Mutating a nanobody against a thermonuclease family protein

The target is a thermonuclease family protein from Enterobacteriaceae: MLTAAATEIRIRLAGIDEPENGQPFGPRARQFLASRVAGRMVDILGDTRDRYGRVLGTLWADGRDINAELVCGGMAWAFRVRSEAQNPAYLQCENAAREQKKGLWRKPLRPDV

The starting binder is a nanobody, numbered sequentially along its chain: QVQLVESGGGLVQAGGSLRLSCAASGYTDLIIIIGWFRQAPGKEREGVAAMNYRVGSTLYADSVKGRFTISRDKGKNTVYLQMDSLKPEDTATYYCAALLQLSVSEVSLHWGQGTQVTVSS

Predicted starting complex, target first:
């Protein structure tokens, strides 16, 4: 009866990761992803599961790689093994987002100034 | 955990109307997209309508544009599908689905149990 319990499918977004500095994930990041997929049919590409049962997948909408857009918008970082980014296109997105201070690359405004 | 419960299905004559409801409960502030899919016998499940849960923008499949309207009750975490000018080819099991973002790198897809809509000629 696992199929009756399969009303939830967990997806690990391939090629991206949380920022190393542990910056908090919150409603702004959710609004960003919603805006990139809203009004579109979204496909999940990937048939591999990780050791925790999550589908390792890429979100696609209108021929756009949404995983890449998260990195390009500064809402995620490129996935790394031994400090080496594994997807060169996502690394380019991350570098551009850092230079443009997008998303999580912006410094928080300090209320004492 | 999010739970989705559909209601409002039934038998209706062609040209008639139905309104489906999807009540969402649990960690509903994690939802980014909610919408409706349908599956007719012998066919694959297809998207019908979707709503950006954060800002309210909507999308429709071409086959239902102008006839179906997705809407939300802001006070109840309930999403509706108003189905007008129904045709026999709209006969299907209709499913509510929600996409949640759990973290930067993790999303989850949740399905309801479905509600049957039958449109007779």
């Amino acid at each position: 009866m696992l199929t009756a319990a399969a009303t939830e499918i967990r997806i690990r977004l391939a090629g991206i990761d949380e920022p190393e500095n542990g910056q908090p994930f919150g409603p702004r990041a959710r609004q960003f992803l919603a805006s990139r997929v809203a009004g579109r049919m979204v496909d999940i590409l990937g048939d591999t599961r990780d050791r925790y049962g999550r589908v390792l997948g890429t979100l696609w909408a209108d021929g756009r790689d949404i995983n890449a857009e998260l990195v390009c918008g500064g809402m995620a970082w490129a996935f790394r093994v031994r400090s080496e980014a594994q997807n060169p296109a996502y690394l380019q997105c991350e570098n551009a987002a850092r230079e443009q201070k997008k998303g999580l690359w912006r410094k928080p405004l300090r209320p004492d100034v | 955990q999010v739970q989705l419960v559909e209601s409002g299905g039934g038998l209706v004559q062609a040209g008639g109307s139905l309104r489906l409801s999807c009540a969402a409960s649990g960690y509903t502030d994690l939802i980014i997209i909610i919408g409706w899919f349908r599956q007719a016998p012998g066919k694959e499940r297809e998207g019908v309508a979707a709503m950006n849960y954060r800002v309210g923008s909507t999308l429709y499949a071409d086959s239902v544009k102008g006839r179906f309207t997705i809407s939300r009750d802001k006070g109840k975490n309930t999403v509706y599908l108003q189905m007008d000018s129904l045709k026999p080819e709209d006969t299907a099991t209709y499913y509510c689905a929600a996409l949640l973002q759990l973290s930067v790198s993790e999303v989850s897809l949740h399905w309801g149990q479905g509600t049957q809509v039958t449109v007779s000629s």

All structures and effects on binding here are computational predictions, not measurements.

Does I32E+N52W loosen the binder's hold on the target? Yes, the predicted hold is far weaker than in the starting design, our reference until a trial improves on it. Binder Ile32 in CDR1 originally rests against target helix residues Arg30, Leu33 and Ala34, the last also touched by Asn52 in CDR2. The mutant cannot be placed reliably, so the new charge, the added bulk or both could be responsible.

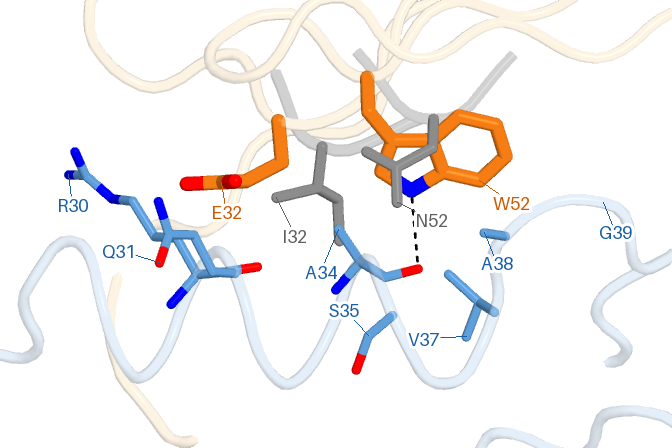
I32E+N52W near target Arg30 and Ala34, with old side chains gray, new ones orange and target residues blue. These views use one predicted model apiece and draw its polar contacts as dashes; the text goes by what most predictions agree on, which may be fewer bonds.

What happens to affinity when V104K is introduced? Predicted affinity falls. Val104 in the binder's CDR3 sits among target Glu18, Phe25 and Ala76, whereas lysine keeps only Phe25. A long, charged side chain seems ill suited to this partly nonpolar spot.

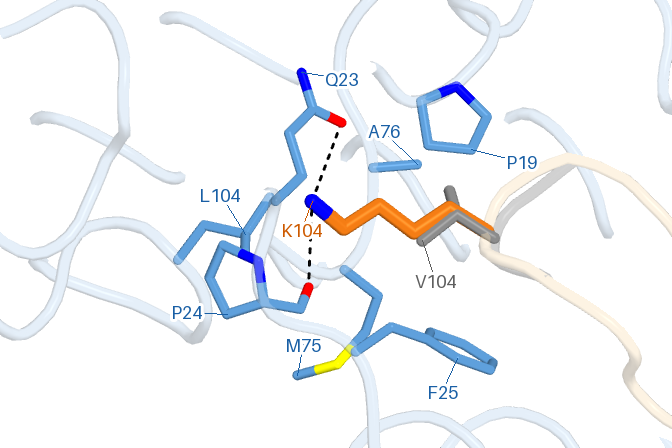
V104K near target Phe25, Met75 and Ala76.

Does V104L+S105P outperform the reference? No, it is predicted to bind less well. Binder Leu104 trades target Phe25 for Pro19 and Ala29, while binder Pro105 keeps the backbone hydrogen bond with target Leu13 but exchanges Ile16 for Glu18. Leucine's size or proline's rigidity may unsettle CDR3.

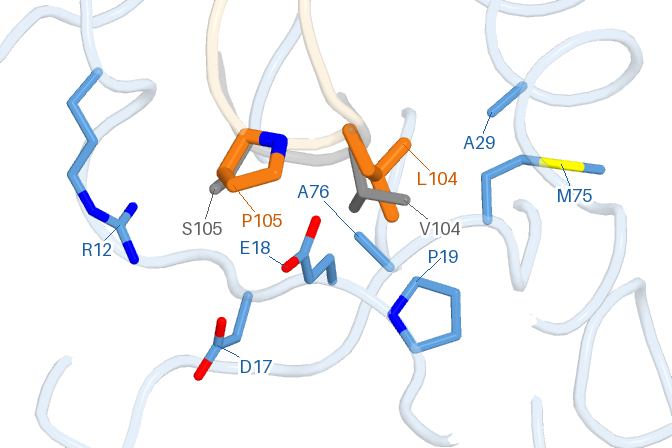
V104L+S105P near target Arg12, Glu18, Pro19 and Ala29.

Does V55T weaken binding? No, modelled binding looks unaffected. Val55 in CDR2 touches target Gln31, and the similarly shaped but polar threonine finds no lasting partner, suggesting that this contact matters little.

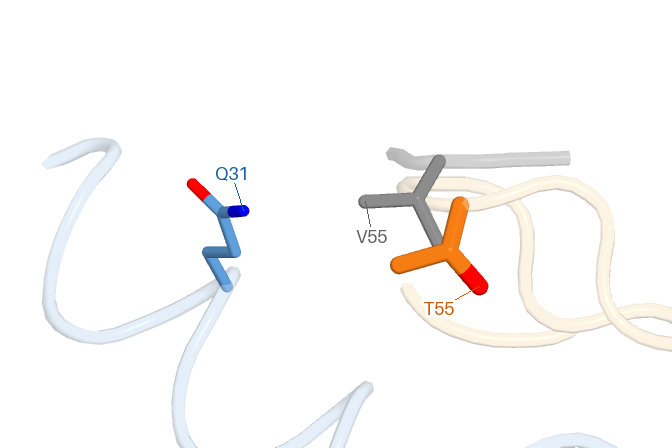
V55T near target Gln31.

Is L30T+N52S affinity-enhancing, affinity-reducing or neutral? It is computed to be neutral. Thr30 in CDR1 settles against target Arg30, which leucine only grazed, and binder residue 52 shifts from target Ala34 to Ala38. Small polar side chains appear acceptable at both positions.

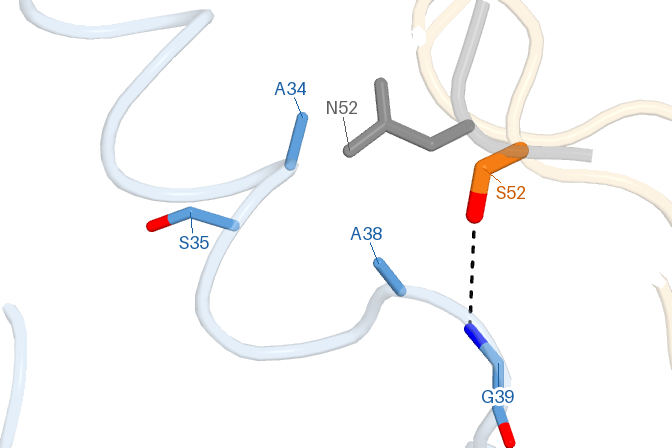
N52S near target Ala34 and Ala38.

Might I33L reduce the binder's grip? No, the expected grip is about the same. This CDR1 residue stays on target Val37 and swaps Ala38 for Val42, so either isomer finds nonpolar company.

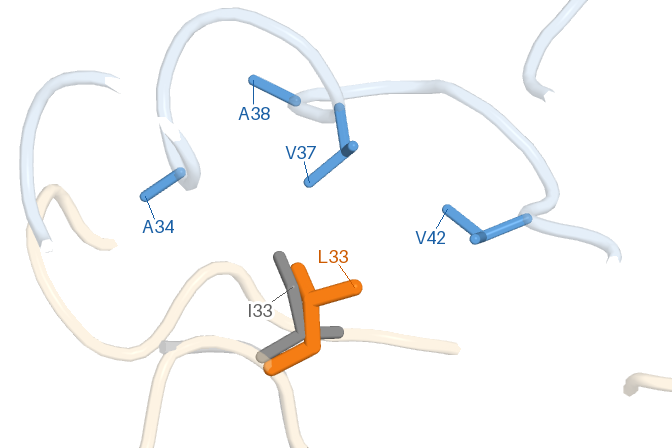
I33L near target Val37, Ala38 and Val42.

How does affinity respond to S103N+E106W? It is predicted to fall. In CDR3, Asn103 gains a hydrogen bond to target Glu18, and Trp106 lies across target Arg10, Ile11, Arg12 and Arg54. However, the salt bridges from binder Glu106 to target Arg10 and Arg54 disappear. That loss plausibly outweighs the new packing, though the trial does not separate the mutations.

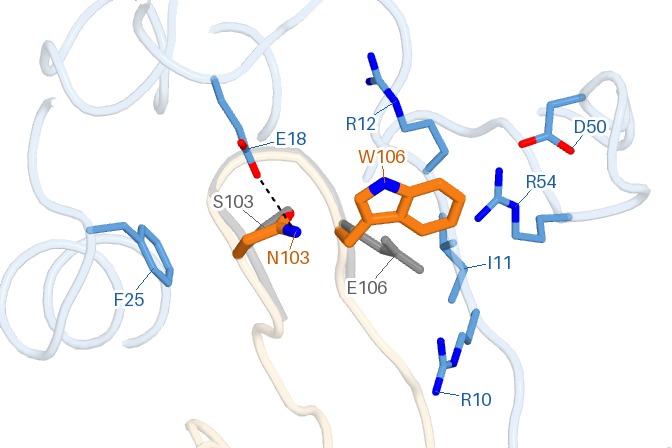
S103N+E106W near target Arg10, Arg12, Glu18 and Arg54.

Does V107F+S108T bind better than the reference? No, it underperforms in the prediction. Phe107 in CDR3 retains valine's contacts with target Ile11 and Leu13 and also reaches Leu33 and Leu59, while binder Thr108 touches target Arg10 as serine did. Meanwhile CDR1 loses contact with target Ala34 and Ala38, so the ring may be nudging the binder out of position.

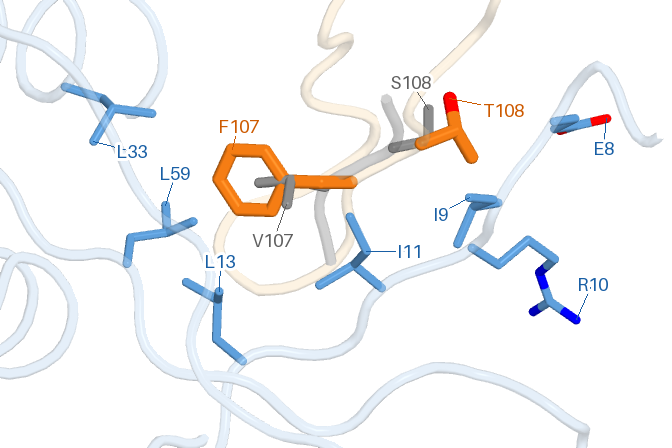
V107F+S108T near target Arg10, Ile11, Leu13, Leu33 and Leu59.

Does Q101W weaken binding? Yes, it is predicted to. Gln101 in CDR3 lies against target Phe25 and Leu33, with its backbone hydrogen-bonded to Arg30. Tryptophan extends to target Ala29 and Leu70 but loses that bond, perhaps because its rigid rings displace the loop.

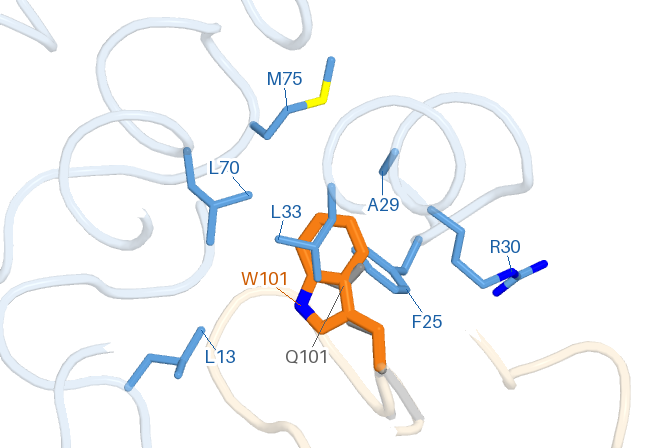
Q101W near target Phe25, Arg30, Leu33 and Leu70.

Where does L59M belong: enhancing, reducing or neutral? Its modelled effect on affinity is neutral. This CDR2 side chain stays on target Gly39 and exchanges Arg40 for Ala38, apparently an even trade along the same loop.

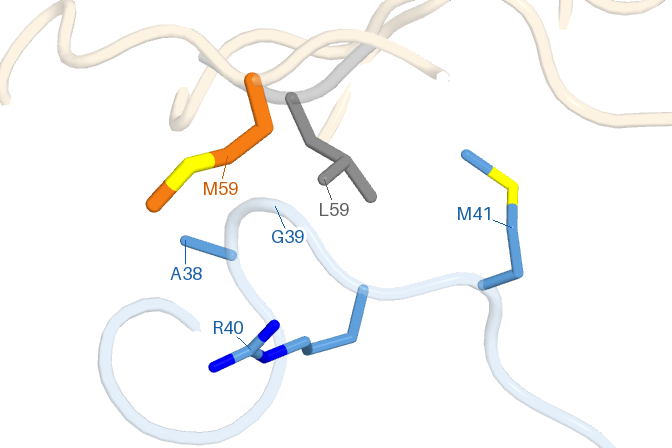
L59M near target Ala38, Gly39 and Arg40.

Would Q101L+E106S lessen the hold on the target? Yes, the predicted hold drops sharply. No trustworthy arrangement of the complex emerges, so the new contacts are unknown. Serine cannot form the salt bridges of binder Glu106, a likely cost, but leucine's share cannot be told apart.

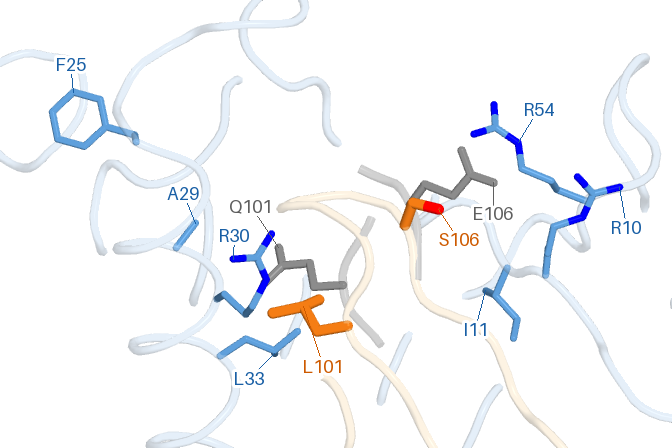
Q101L+E106S near target Arg10, Arg30, Leu33 and Arg54.

What does L59F do to affinity? Predicted affinity rises, and this variant becomes the reference. Binder Phe59 keeps target Arg40 and moves from Gly39 to Met41, while binder Ser57 gains a hydrogen bond to the backbone of target Gly39. Aromatic rings pair well with methionine, which may explain the advantage over Leu59 and Met59 in the binder, neither of which engaged it.

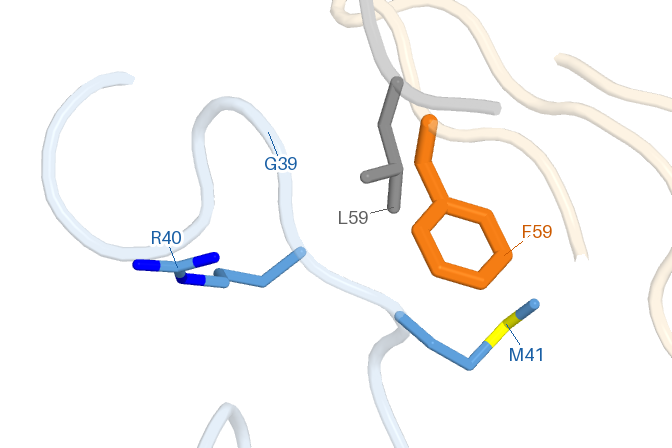
L59F near target Gly39, Arg40 and Met41.

Does L30S+I32V beat the new reference? No, their predicted binding is alike. Binder Ser30 forms a hydrogen bond to target Arg30, although the bond from binder Ser57 is lost. Binder Val32 preserves isoleucine's contacts with target Arg30, Leu33 and Ala34, so a smaller nonpolar residue seems sufficient.

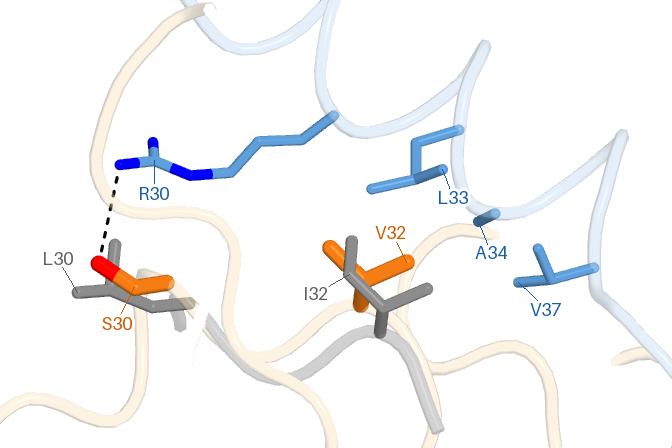
L30S+I32V near target Arg30, Leu33 and Ala34.

Is binding weaker with S105G? No, it looks unchanged in the prediction. Glycine gives up serine's contact with target Arg12, but its backbone still bonds with target Leu13 and now also with Glu18. These bonds need no side chain, which may be why CDR3 tolerates the loss.

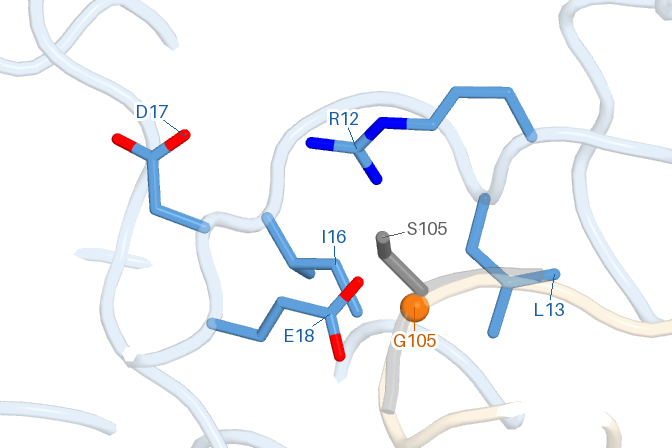
S105G near target Arg12, Leu13 and Glu18.

Should Q101M be classed as enhancing, reducing or neutral? It is computed to enhance affinity and joins L59F in the reference. Binder Met101 leaves target Phe25 and reaches Ala29 and Leu70, remaining on Arg30 and Leu33. Tryptophan reached this largely nonpolar patch too, but methionine keeps the backbone hydrogen bond to target Arg30, probably because a slim, flexible chain fits more easily.

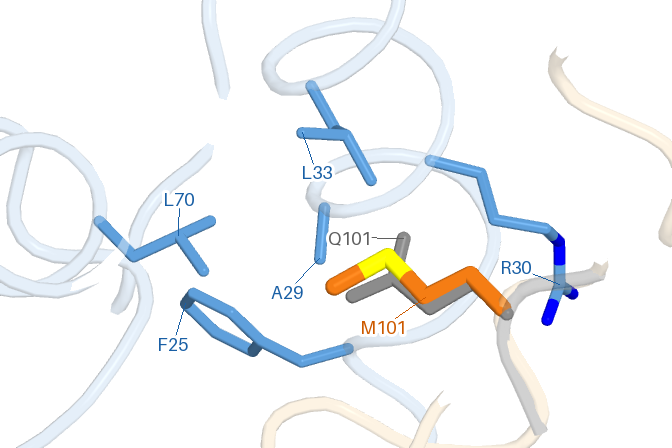
Q101M near target Ala29, Arg30, Leu33 and Leu70.

Does R54Y cost the binder any of its grip? No, the modelled grip is unaffected. Arg54 in the binder's CDR2 touches target Arg30 and Ala34, bringing positive charges close together. Tyrosine removes that pairing, keeps both contacts and adds target Gln31, so the repulsion seems to cost little.

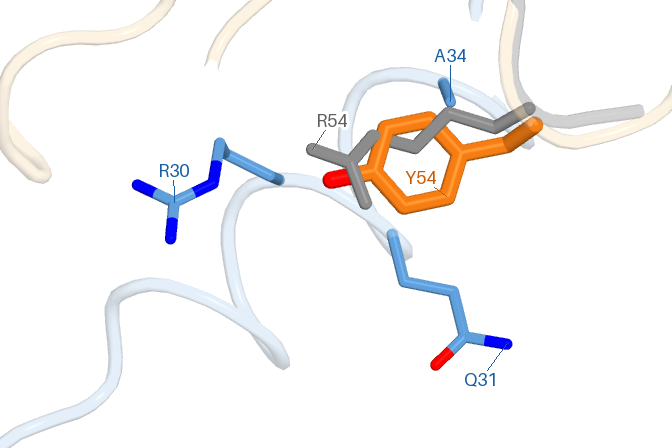
R54Y near target Arg30, Gln31 and Ala34.

What happens to affinity with R54D? It is expected to fall. Although aspartate could attract target Arg30, it makes no persistent contact, and binder Ser57 loses its bond to target Gly39. Taken with the tyrosine result, this suggests that reach matters more here than charge.

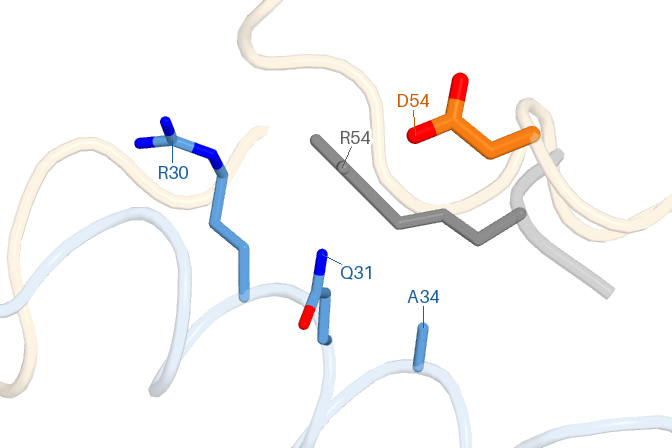
R54D near target Arg30, Gln31 and Ala34.

Does S103R+S105T outperform the reference? Yes, it is predicted to bind better, and both mutations are kept. Binder Arg103 turns serine's hydrogen bond with target Glu18 into a salt bridge. Binder Thr105 retains the backbone bond with target Leu13, nestles against Arg12, Ile16 and Asp17, and hydrogen-bonds to Glu18. Either mutation, or both, could supply the gain by engaging this acidic loop.

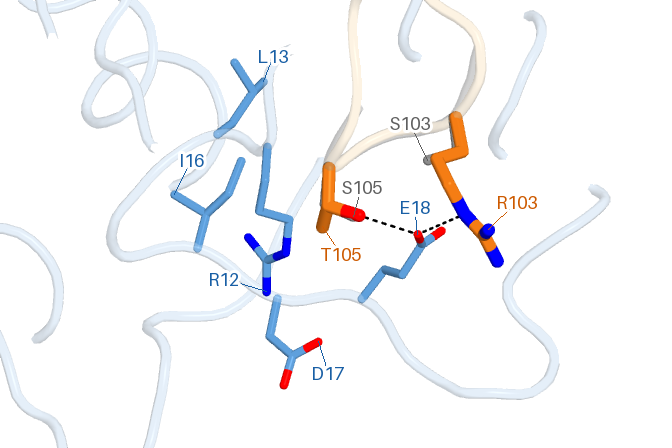
S103R+S105T near target Arg12, Ile16, Asp17 and Glu18.

Does D29T weaken binding? No, predicted binding holds steady, and the reference stands. Neither side chain at this CDR1 position stays in touch with the target, and a contact between binder Phe37 and target Met41 disappears without evident cost.

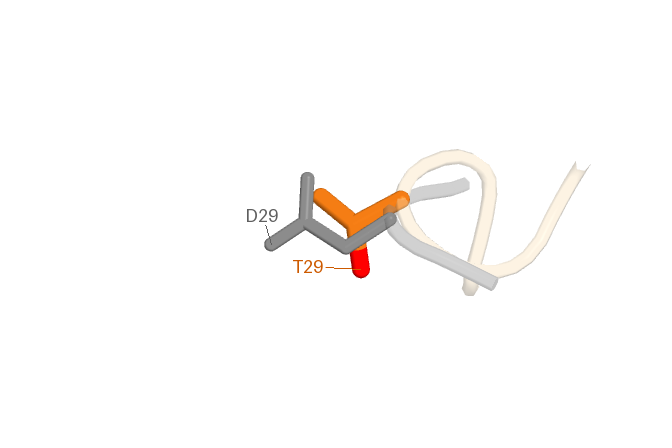
D29T, with no target residue close enough to be drawn.

The best design overall carries L59F+Q101M+S103R+S105T and is predicted to bind far better than the start, with a confidently modelled interface: QVQLVESGGGLVQAGGSLRLSCAASGYTDLIIIIGWFRQAPGKEREGVAAMNYRVGSTFYADSVKGRFTISRDKGKNTVYLQMDSLKPEDTATYYCAALLMLRVTEVSLHWGQGTQVTVSS

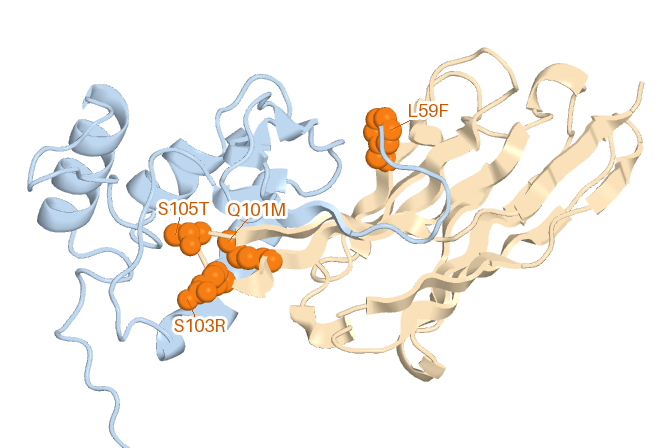
The final complex, with the target pale blue, the binder pale orange and the mutated side chains as orange spheres.

Against this target, the predictions favor a binder that pairs its backbone with a target strand: binder residues 105, 107, 109 and 111 bond with target Leu13, Ile11, Ile9 and Thr7. Around that pairing, they favor glutamate at binder 106 for target Arg10 and Arg54, and binder Arg103 together with Thr105 for target Glu18. They also favor flexible methionine at binder 101 against target Leu33 and Leu70, an aromatic ring at binder 59 against target Met41, and compact valines at binder 104 and 107. Along the target helix, binder positions 32 and 33 suit aliphatic residues, and 54 suits a side chain long enough to make contact.

The binder changes to avoid, by these predictions, are tryptophan at 101, lysine at 104 and aspartate at 54. Replacing Glu106 is also suspect, as are I32E+N52W, V104L+S105P and V107F+S108T, though that evidence comes only from paired mutations. Several bulky replacements touch more of the target yet lower predicted affinity, so added contact appears most useful when existing backbone bonds and salt bridges survive.